# Design review: a nanobody against an Algoriphagus antarcticus helix-turn-helix protein

The binder covers a mostly helical surface on a helix-turn-helix protein from Algoriphagus antarcticus. Two stretches of the target chain meet there. One presents charged side chains beside a leucine and an isoleucine, and the other mixes aromatic side chains with polar ones.

Target sequence: MVDLKLITEEDMRLISSRIETLEKKLAELIQEKLSASVDKDFISVKEFIDLIGVSRSTFENMKKEAEPDRFRVDFRKRGRKVFVPYTEVDRFFNQN

Starting nanobody: QVQLQESGGGLVQAGGSLRLSCAASGSILDFPRFGWYRQAPGKQRELVAVIGREFTHYADSVKGRFTISRDNAKNTVYLQMDSLRPEDTAVYYCNAYRPDSPGENYWGQGTQVTVSS

The two are predicted to dock like this:
Amino acid sequence: MVDLKLITEEDMRLISSRIETLEKKLAELIQEKLSASVDKDFISVKEFIDLIGVSRSTFENMKKEAEPDRFRVDFRKRGRKVFVPYTEVDRFFNQN
Amino acid sequence: QVQLQESGGGLVQAGGSLRLSCAASGSILDFPRFGWYRQAPGKQRELVAVIGREFTHYADSVKGRFTISRDNAKNTVYLQMDSLRPEDTAVYYCNAYRPDSPGENYWGQGTQVTVSS
Repeated sequence: MVDLKLITEEDMRLISSRIETLEKKLAELIQEKLSASVDKDFISVKEFIDLIGVSRSTFENMKKEAEPDRFRVDFRKRGRKVFVPYTEVDRFFNQN
Repeated sequence: QVQLQESGGGLVQAGGSLRLSCAASGSILDFPRFGWYRQAPGKQRELVAVIGREFTHYADSVKGRFTISRDNAKNTVYLQMDSLRPEDTAVYYCNAYRPDSPGENYWGQGTQVTVSS
């Protein structure tokens, strides 16, 4: 005997969960692409550390700086990549 | 050790041009990051431009008018200043600064730029 099986509530939850996952992944990809296209006021970490003369290790510490009277670099993440506002260069040099 | 000496300042009419030079003693190749700053009377010193190994940066007030460059063969950093305005009047300082090496902050004596209207 072959059962003709209706879509269960569990099947609907799995489908809904997959749709939510795909929607989240699509939103992340769209945001990443939009952020790249509007970021001409941002520079890469490579450019930032070249301009201010620090190592990558020092830059990583500057992201985590907790003391309120020390320079803490502002940054944005897009996926695995980090970007720095162009004006951070001005802020760094003018506070010194 | 780096010692810096600026030259090329002077009096110029608004709309005119000057080229500042910063001659470095010691090897500019070992310390490739330099900046130009300026300080007008009664104001805080402000960044004008920075040159690293690959990149340059300008303050908004001078973008499109000033160009920083360097000539490693002559061990010299330049600031080309075009379309000068009275508000550009200041003493201009060349600077080499390395935050990773605490206390390595070298300044020239400054050169006066005066822009008359």

Every structure and outcome here is a model's prediction, and none comes from an experiment. Numbering is sequential along each chain and follows no antibody scheme. Each candidate is made from, and compared with, the reference, which is the best design so far.

## 1. E54P

Binder E54, in CDR2, forms a salt bridge with target K46 and a backbone hydrogen bond to target D50. The E54P variant is predicted to be far less able to bind, and the reference stays.

No reliable binding pose emerges. Proline has neither a charge nor a backbone NH, and it restricts loop geometry, so any of these changes could be responsible.

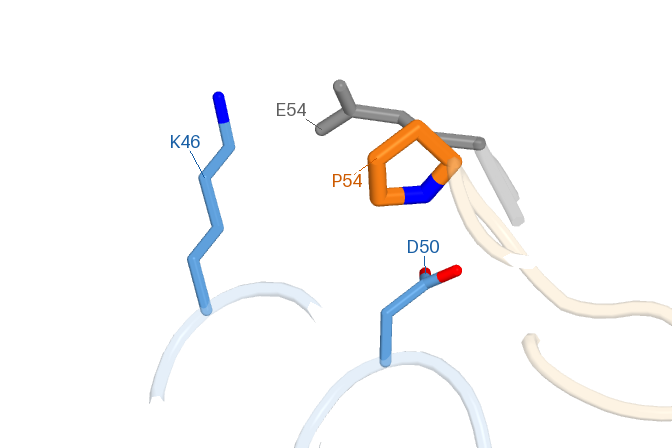
E54P is overlaid on the reference pose, with the old side chain gray, the new one orange and target K46 and D50 blue. These views use one predicted model apiece and draw its polar contacts as dashes; the text counts only contacts that most of the models share.

## 2. R33M

Binder R33, in CDR1, rests against target I52 and F93. With R33M introduced, the computed verdict is severe impairment, and the substitution is dropped.

The model cannot place this binder with confidence. Methionine is also long and flexible, which suggests that arginine's charged, hydrogen-bonding tip matters.

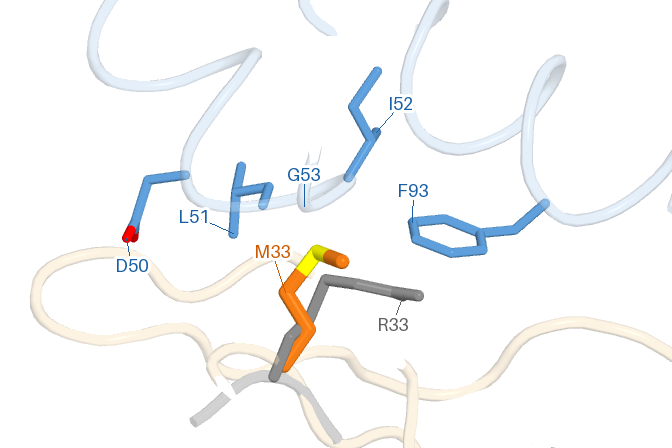
R33M is overlaid on the reference pose near target I52 and F93.

## 3. F55R

Binder F55, in CDR2, lies across target K46, E47, D50 and L51, with a backbone hydrogen bond to D50. The F55R candidate is expected to bind more weakly than the reference and is set aside.

Arginine touches target I43 and forms a salt bridge with target E47, but the pose shifts. Backbone hydrogen bonds to target D50 and N94 disappear, and binder R53 approaches the like charge of target K46. The new ion pair apparently cannot replace the ring's broad packing.

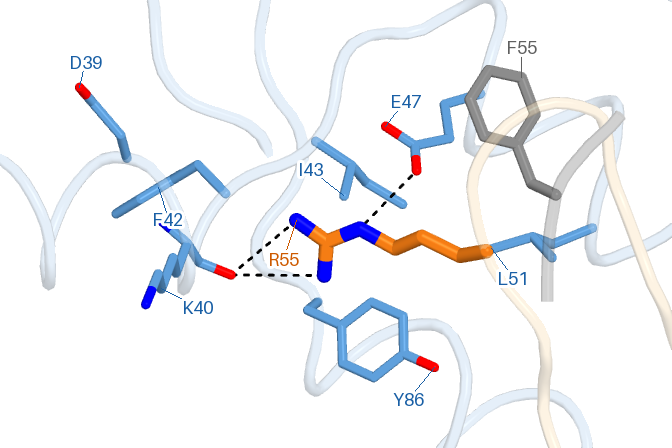
F55R appears with target residues including I43, E47 and L51.

## 4. R33Y

R33Y puts an aromatic ring where binder R33 meets target I52 and F93. Relative to the reference, it greatly weakens the modelled association, so arginine stays.

There is no dependable pose to inspect. Since neither methionine nor tyrosine serves, bulk alone seems insufficient at this position.

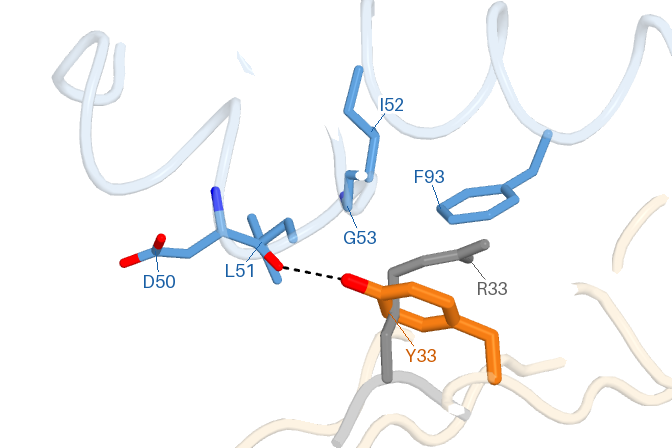
R33Y is shown with target D50, L51, I52, G53 and F93.

## 5. F55G

F55G removes the binder ring that covers target K46, E47, D50 and L51. As modelled, it appears to impair binding and is not kept.

Only the backbone hydrogen bond to target D50 survives at this position. Lost packing is the likely cost, perhaps along with a more flexible loop.

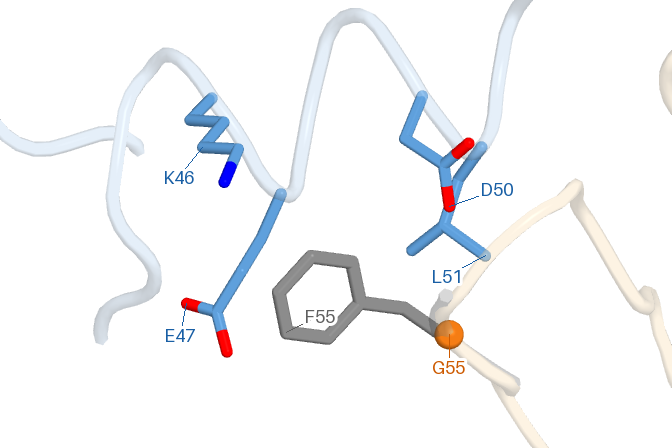
F55G is shown beside target K46, E47, D50 and L51.

## 6. H57Y

Binder H57, in CDR2, sits among target L51, Y86, V89 and D90, hydrogen bonding to Y86 and D90. The H57Y variant is predicted to be less able to bind, leaving the reference unchanged.

Tyrosine touches the same residues but makes neither hydrogen bond, and binder L47 loses its backbone bond to target N94. The site probably needs polar atoms where histidine's smaller ring holds them.

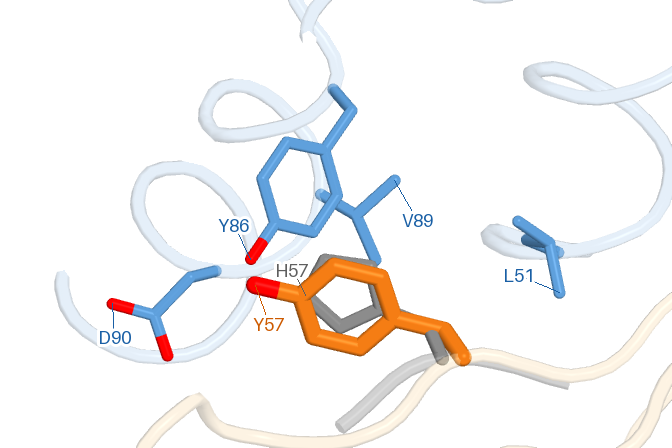
H57Y is drawn among target L51, Y86, V89 and D90.

## 7. P99I

Binder P99, in CDR3, contacts target V54. With P99I introduced, the computed verdict is improvement, and this candidate becomes the reference.

Isoleucine lies against target F92 instead. Its branched hydrocarbon side chain plausibly suits that aromatic surface, although releasing proline's backbone constraint may also help.

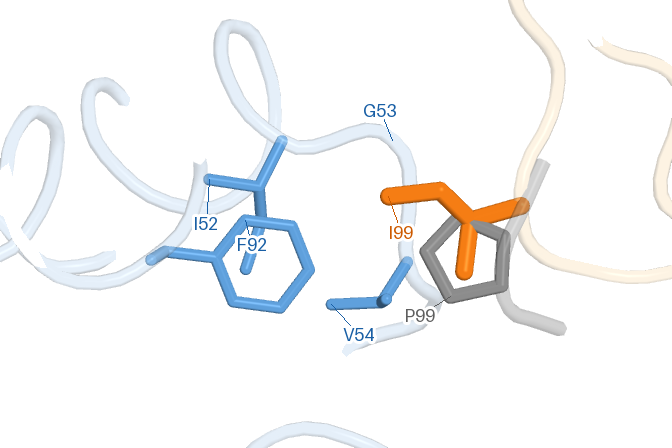
P99I appears with target I52, G53, V54 and F92.

## 8. T56L

Binder T56, in CDR2, only grazes target E47, L51 and Y86. The T56L candidate is expected to bind more weakly than the P99I reference and is discarded.

Leucine still makes only marginal contact, with target E47 and L51. The contacts do not explain the loss.

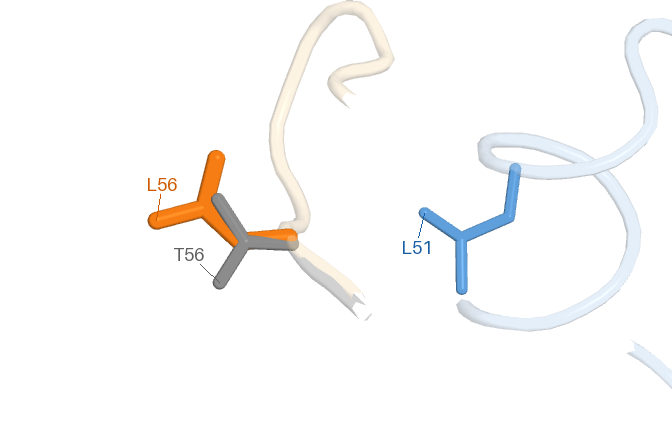
T56L is shown near target L51.

## 9. F55K

F55K places a flexible, positively charged side chain where binder F55 spans target K46, E47, D50 and L51. Relative to the reference, it sharply weakens the predicted association, so phenylalanine stays.

Lysine keeps contact with target E47 and L51 and the backbone bond to D50, but no longer packs against K46 or D50. As with arginine and glycine, losing the broad aromatic face is the likely problem. A positive charge near target K46 may add to it.

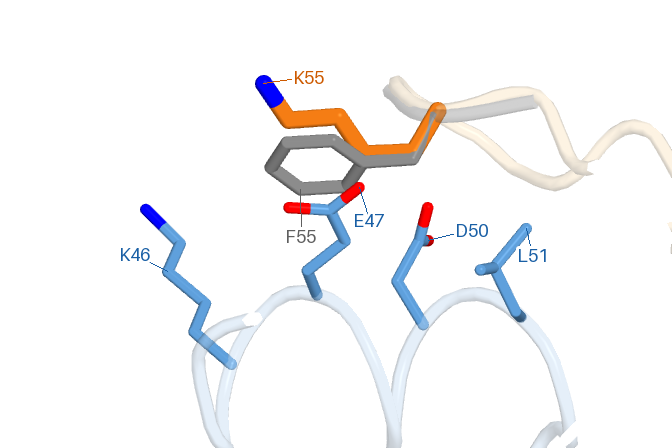
F55K is drawn with target K46, E47, D50 and L51.

## 10. R33M

In the reference carrying P99I, binder R33 contacts target D50, I52 and G53 and hydrogen bonds to the D50 backbone. Modelled in this setting, R33M appears to impair binding severely and is dropped.

The binder's placement is again uncertain. Methionine cannot donate that hydrogen bond, which supports a role for arginine's polar tip.

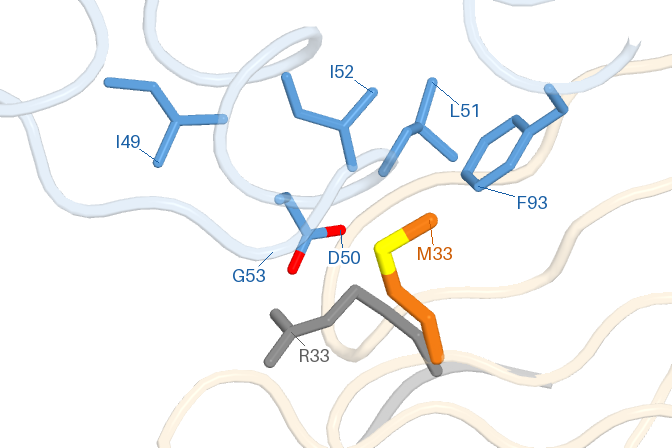
R33M is overlaid on the reference pose near target D50, I52 and G53.

## 11. H57Y

Binder H57 still contacts target L51 and V89 and hydrogen bonds to target Y86 and D90. With P99I present, H57Y is predicted to leave the binder less able to bind, and histidine is retained.

Tyrosine again preserves the packing and forfeits both bonds. Elsewhere, binder P32, R33 and I99 gain packing contacts, while R33 loses its bond to target D50 and binder K63 leaves target Y86. The added packing apparently does not compensate.

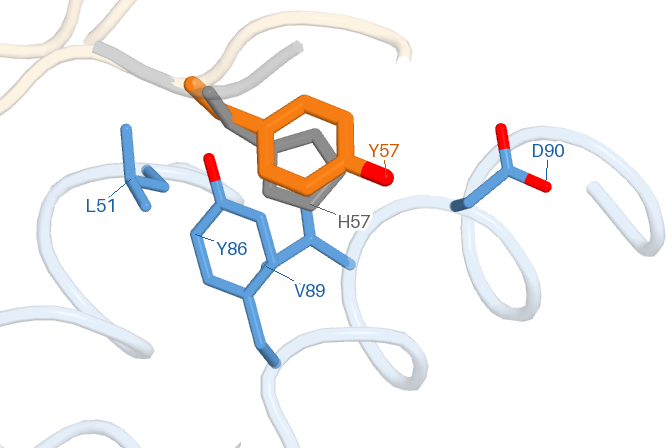
H57Y appears beside target L51, Y86, V89 and D90.

## 12. G52K

Binder G52, in CDR2, lightly brushes target D50 and L51. With G52K introduced, the computed verdict is a large impairment, and the reference stands.

The model finds no convincing arrangement for the complex. Although target D50 offers an opposite charge, there may be too little room for lysine.

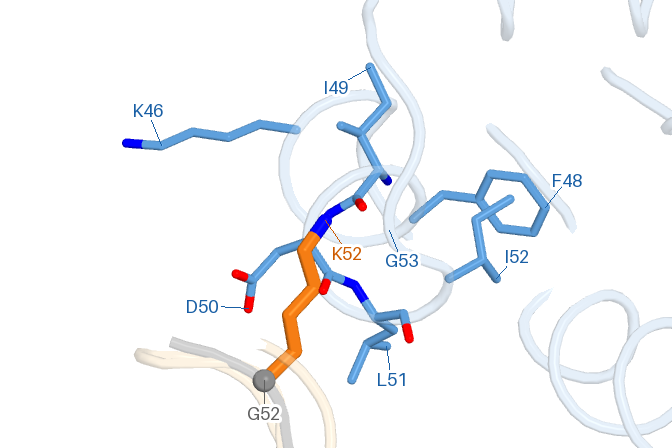
G52K is overlaid on the reference pose near target residues including K46, D50 and L51.

## 13. G52S

G52S adds a short polar side chain where binder G52 skims target D50 and L51. This candidate is expected to bind more strongly than the reference and replaces it, carrying G52S/P99I forward.

Serine fits against both residues and hydrogen bonds to target D50. In exchange, binder R53 and E54 lose their backbone bonds to D50, E54 sits near that residue's like charge, and binder F55 loses contact with target K46. A small hydroxyl group filling a tight space seems to outweigh these costs.

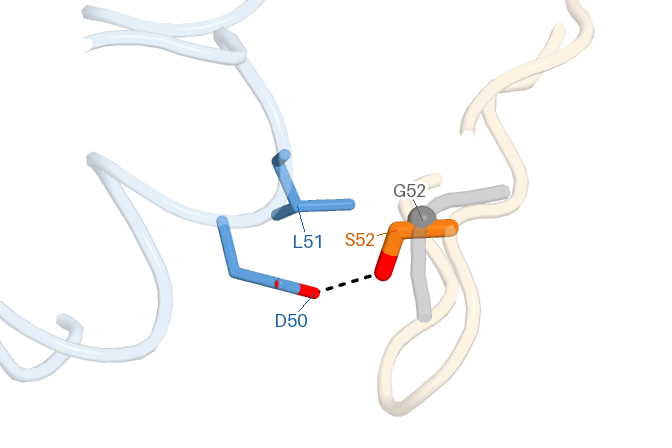
G52S is shown with target D50 and L51.

## 14. Y58P

Binder Y58, in CDR2, engages target Y86 through a backbone hydrogen bond. Relative to the reference, Y58P strengthens the modelled association, making G52S/Y58P/P99I the reference.

Proline keeps the bond, presumably through its carbonyl. Binder framework residue D60 now meets target Y86 and T87 and forms a backbone bond to target D90, while binder H57 stops packing against D90. Proline may shape the backbone so that the neighbouring framework settles onto the target.

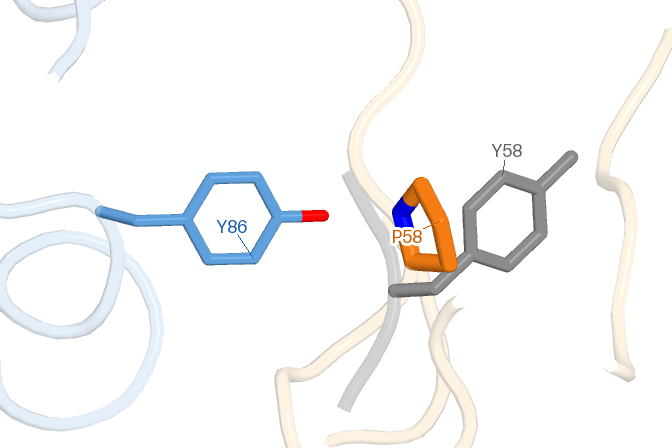
Y58P is drawn beside target Y86.

## 15. Y97F

Binder Y97, in CDR3, has only glancing contact with target I52 in the reference. As modelled, Y97F appears to leave binding about the same and is not adopted.

Phenylalanine rests against target F93. Either the lost hydroxyl and the new contact both matter little, or their effects cancel.

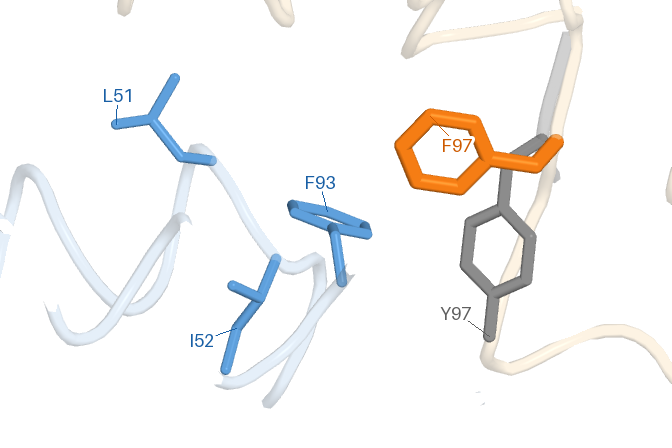
Y97F appears with target L51, I52 and F93.

## 16. S52E

Binder S52 nestles against target D50 and L51 and hydrogen bonds to D50. The S52E variant is predicted to be far less able to bind, so serine stays.

No trustworthy pose results. Glutamate would bring negative charge toward target D50, but lysine also fares badly here, so excess length is the likelier shared cause.

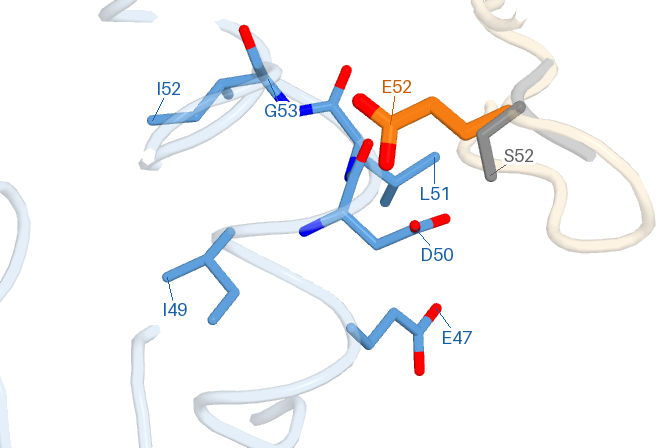
S52E is overlaid on the reference pose near target residues including E47, D50 and L51.

## The resulting design

The best design is G52S/Y58P/P99I. It is predicted to bind far better than the starting nanobody, and its interface is modelled with confidence.

Final sequence: QVQLQESGGGLVQAGGSLRLSCAASGSILDFPRFGWYRQAPGKQRELVAVISREFTHPADSVKGRFTISRDNAKNTVYLQMDSLRPEDTAVYYCNAYRIDSPGENYWGQGTQVTVSS

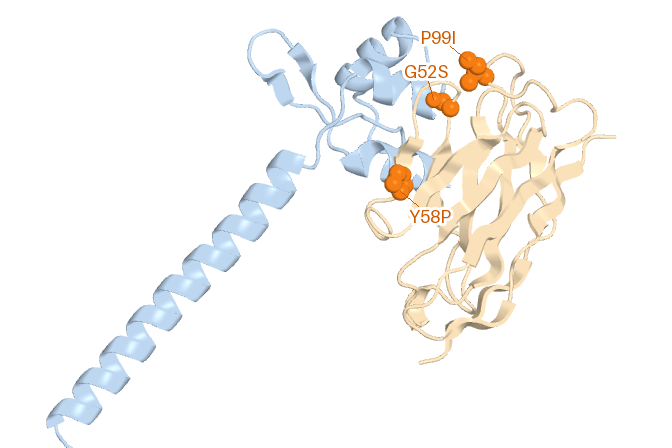
The final complex shows the target in pale blue and the binder in pale orange, with the side chains changed by G52S/Y58P/P99I as orange spheres.

## What this target wants from a binder

The predictions favor a close fit around target D50 and L51. On the binder, that means a small hydrogen-bonding serine at 52, a broad phenylalanine ring at 55 and an arginine at 33 that reaches the D50 backbone. Binder E54 adds a salt bridge to target K46.

Around target Y86 and D90, they favor histidine at binder position 57 for its hydrogen bonding, and proline at 58, which comes with added framework contact. Binder Y37, L47 and V50 cover target F93, and binder K63 pairs with target D41, though none of these is varied. Isoleucine is preferred to proline at binder position 99, but its partner shifts from target F92 to G53 in the final model, so no single contact explains the preference.

On the binder, the predictions argue against long charged side chains at 52, proline at 54, glycine or basic residues at 55, leucine at 56, tyrosine at 57, and methionine or tyrosine at 33. Despite the acidic residues on this surface, every added positive charge tried lowers predicted binding, so fit and hydrogen-bond geometry look like better guides than charge alone.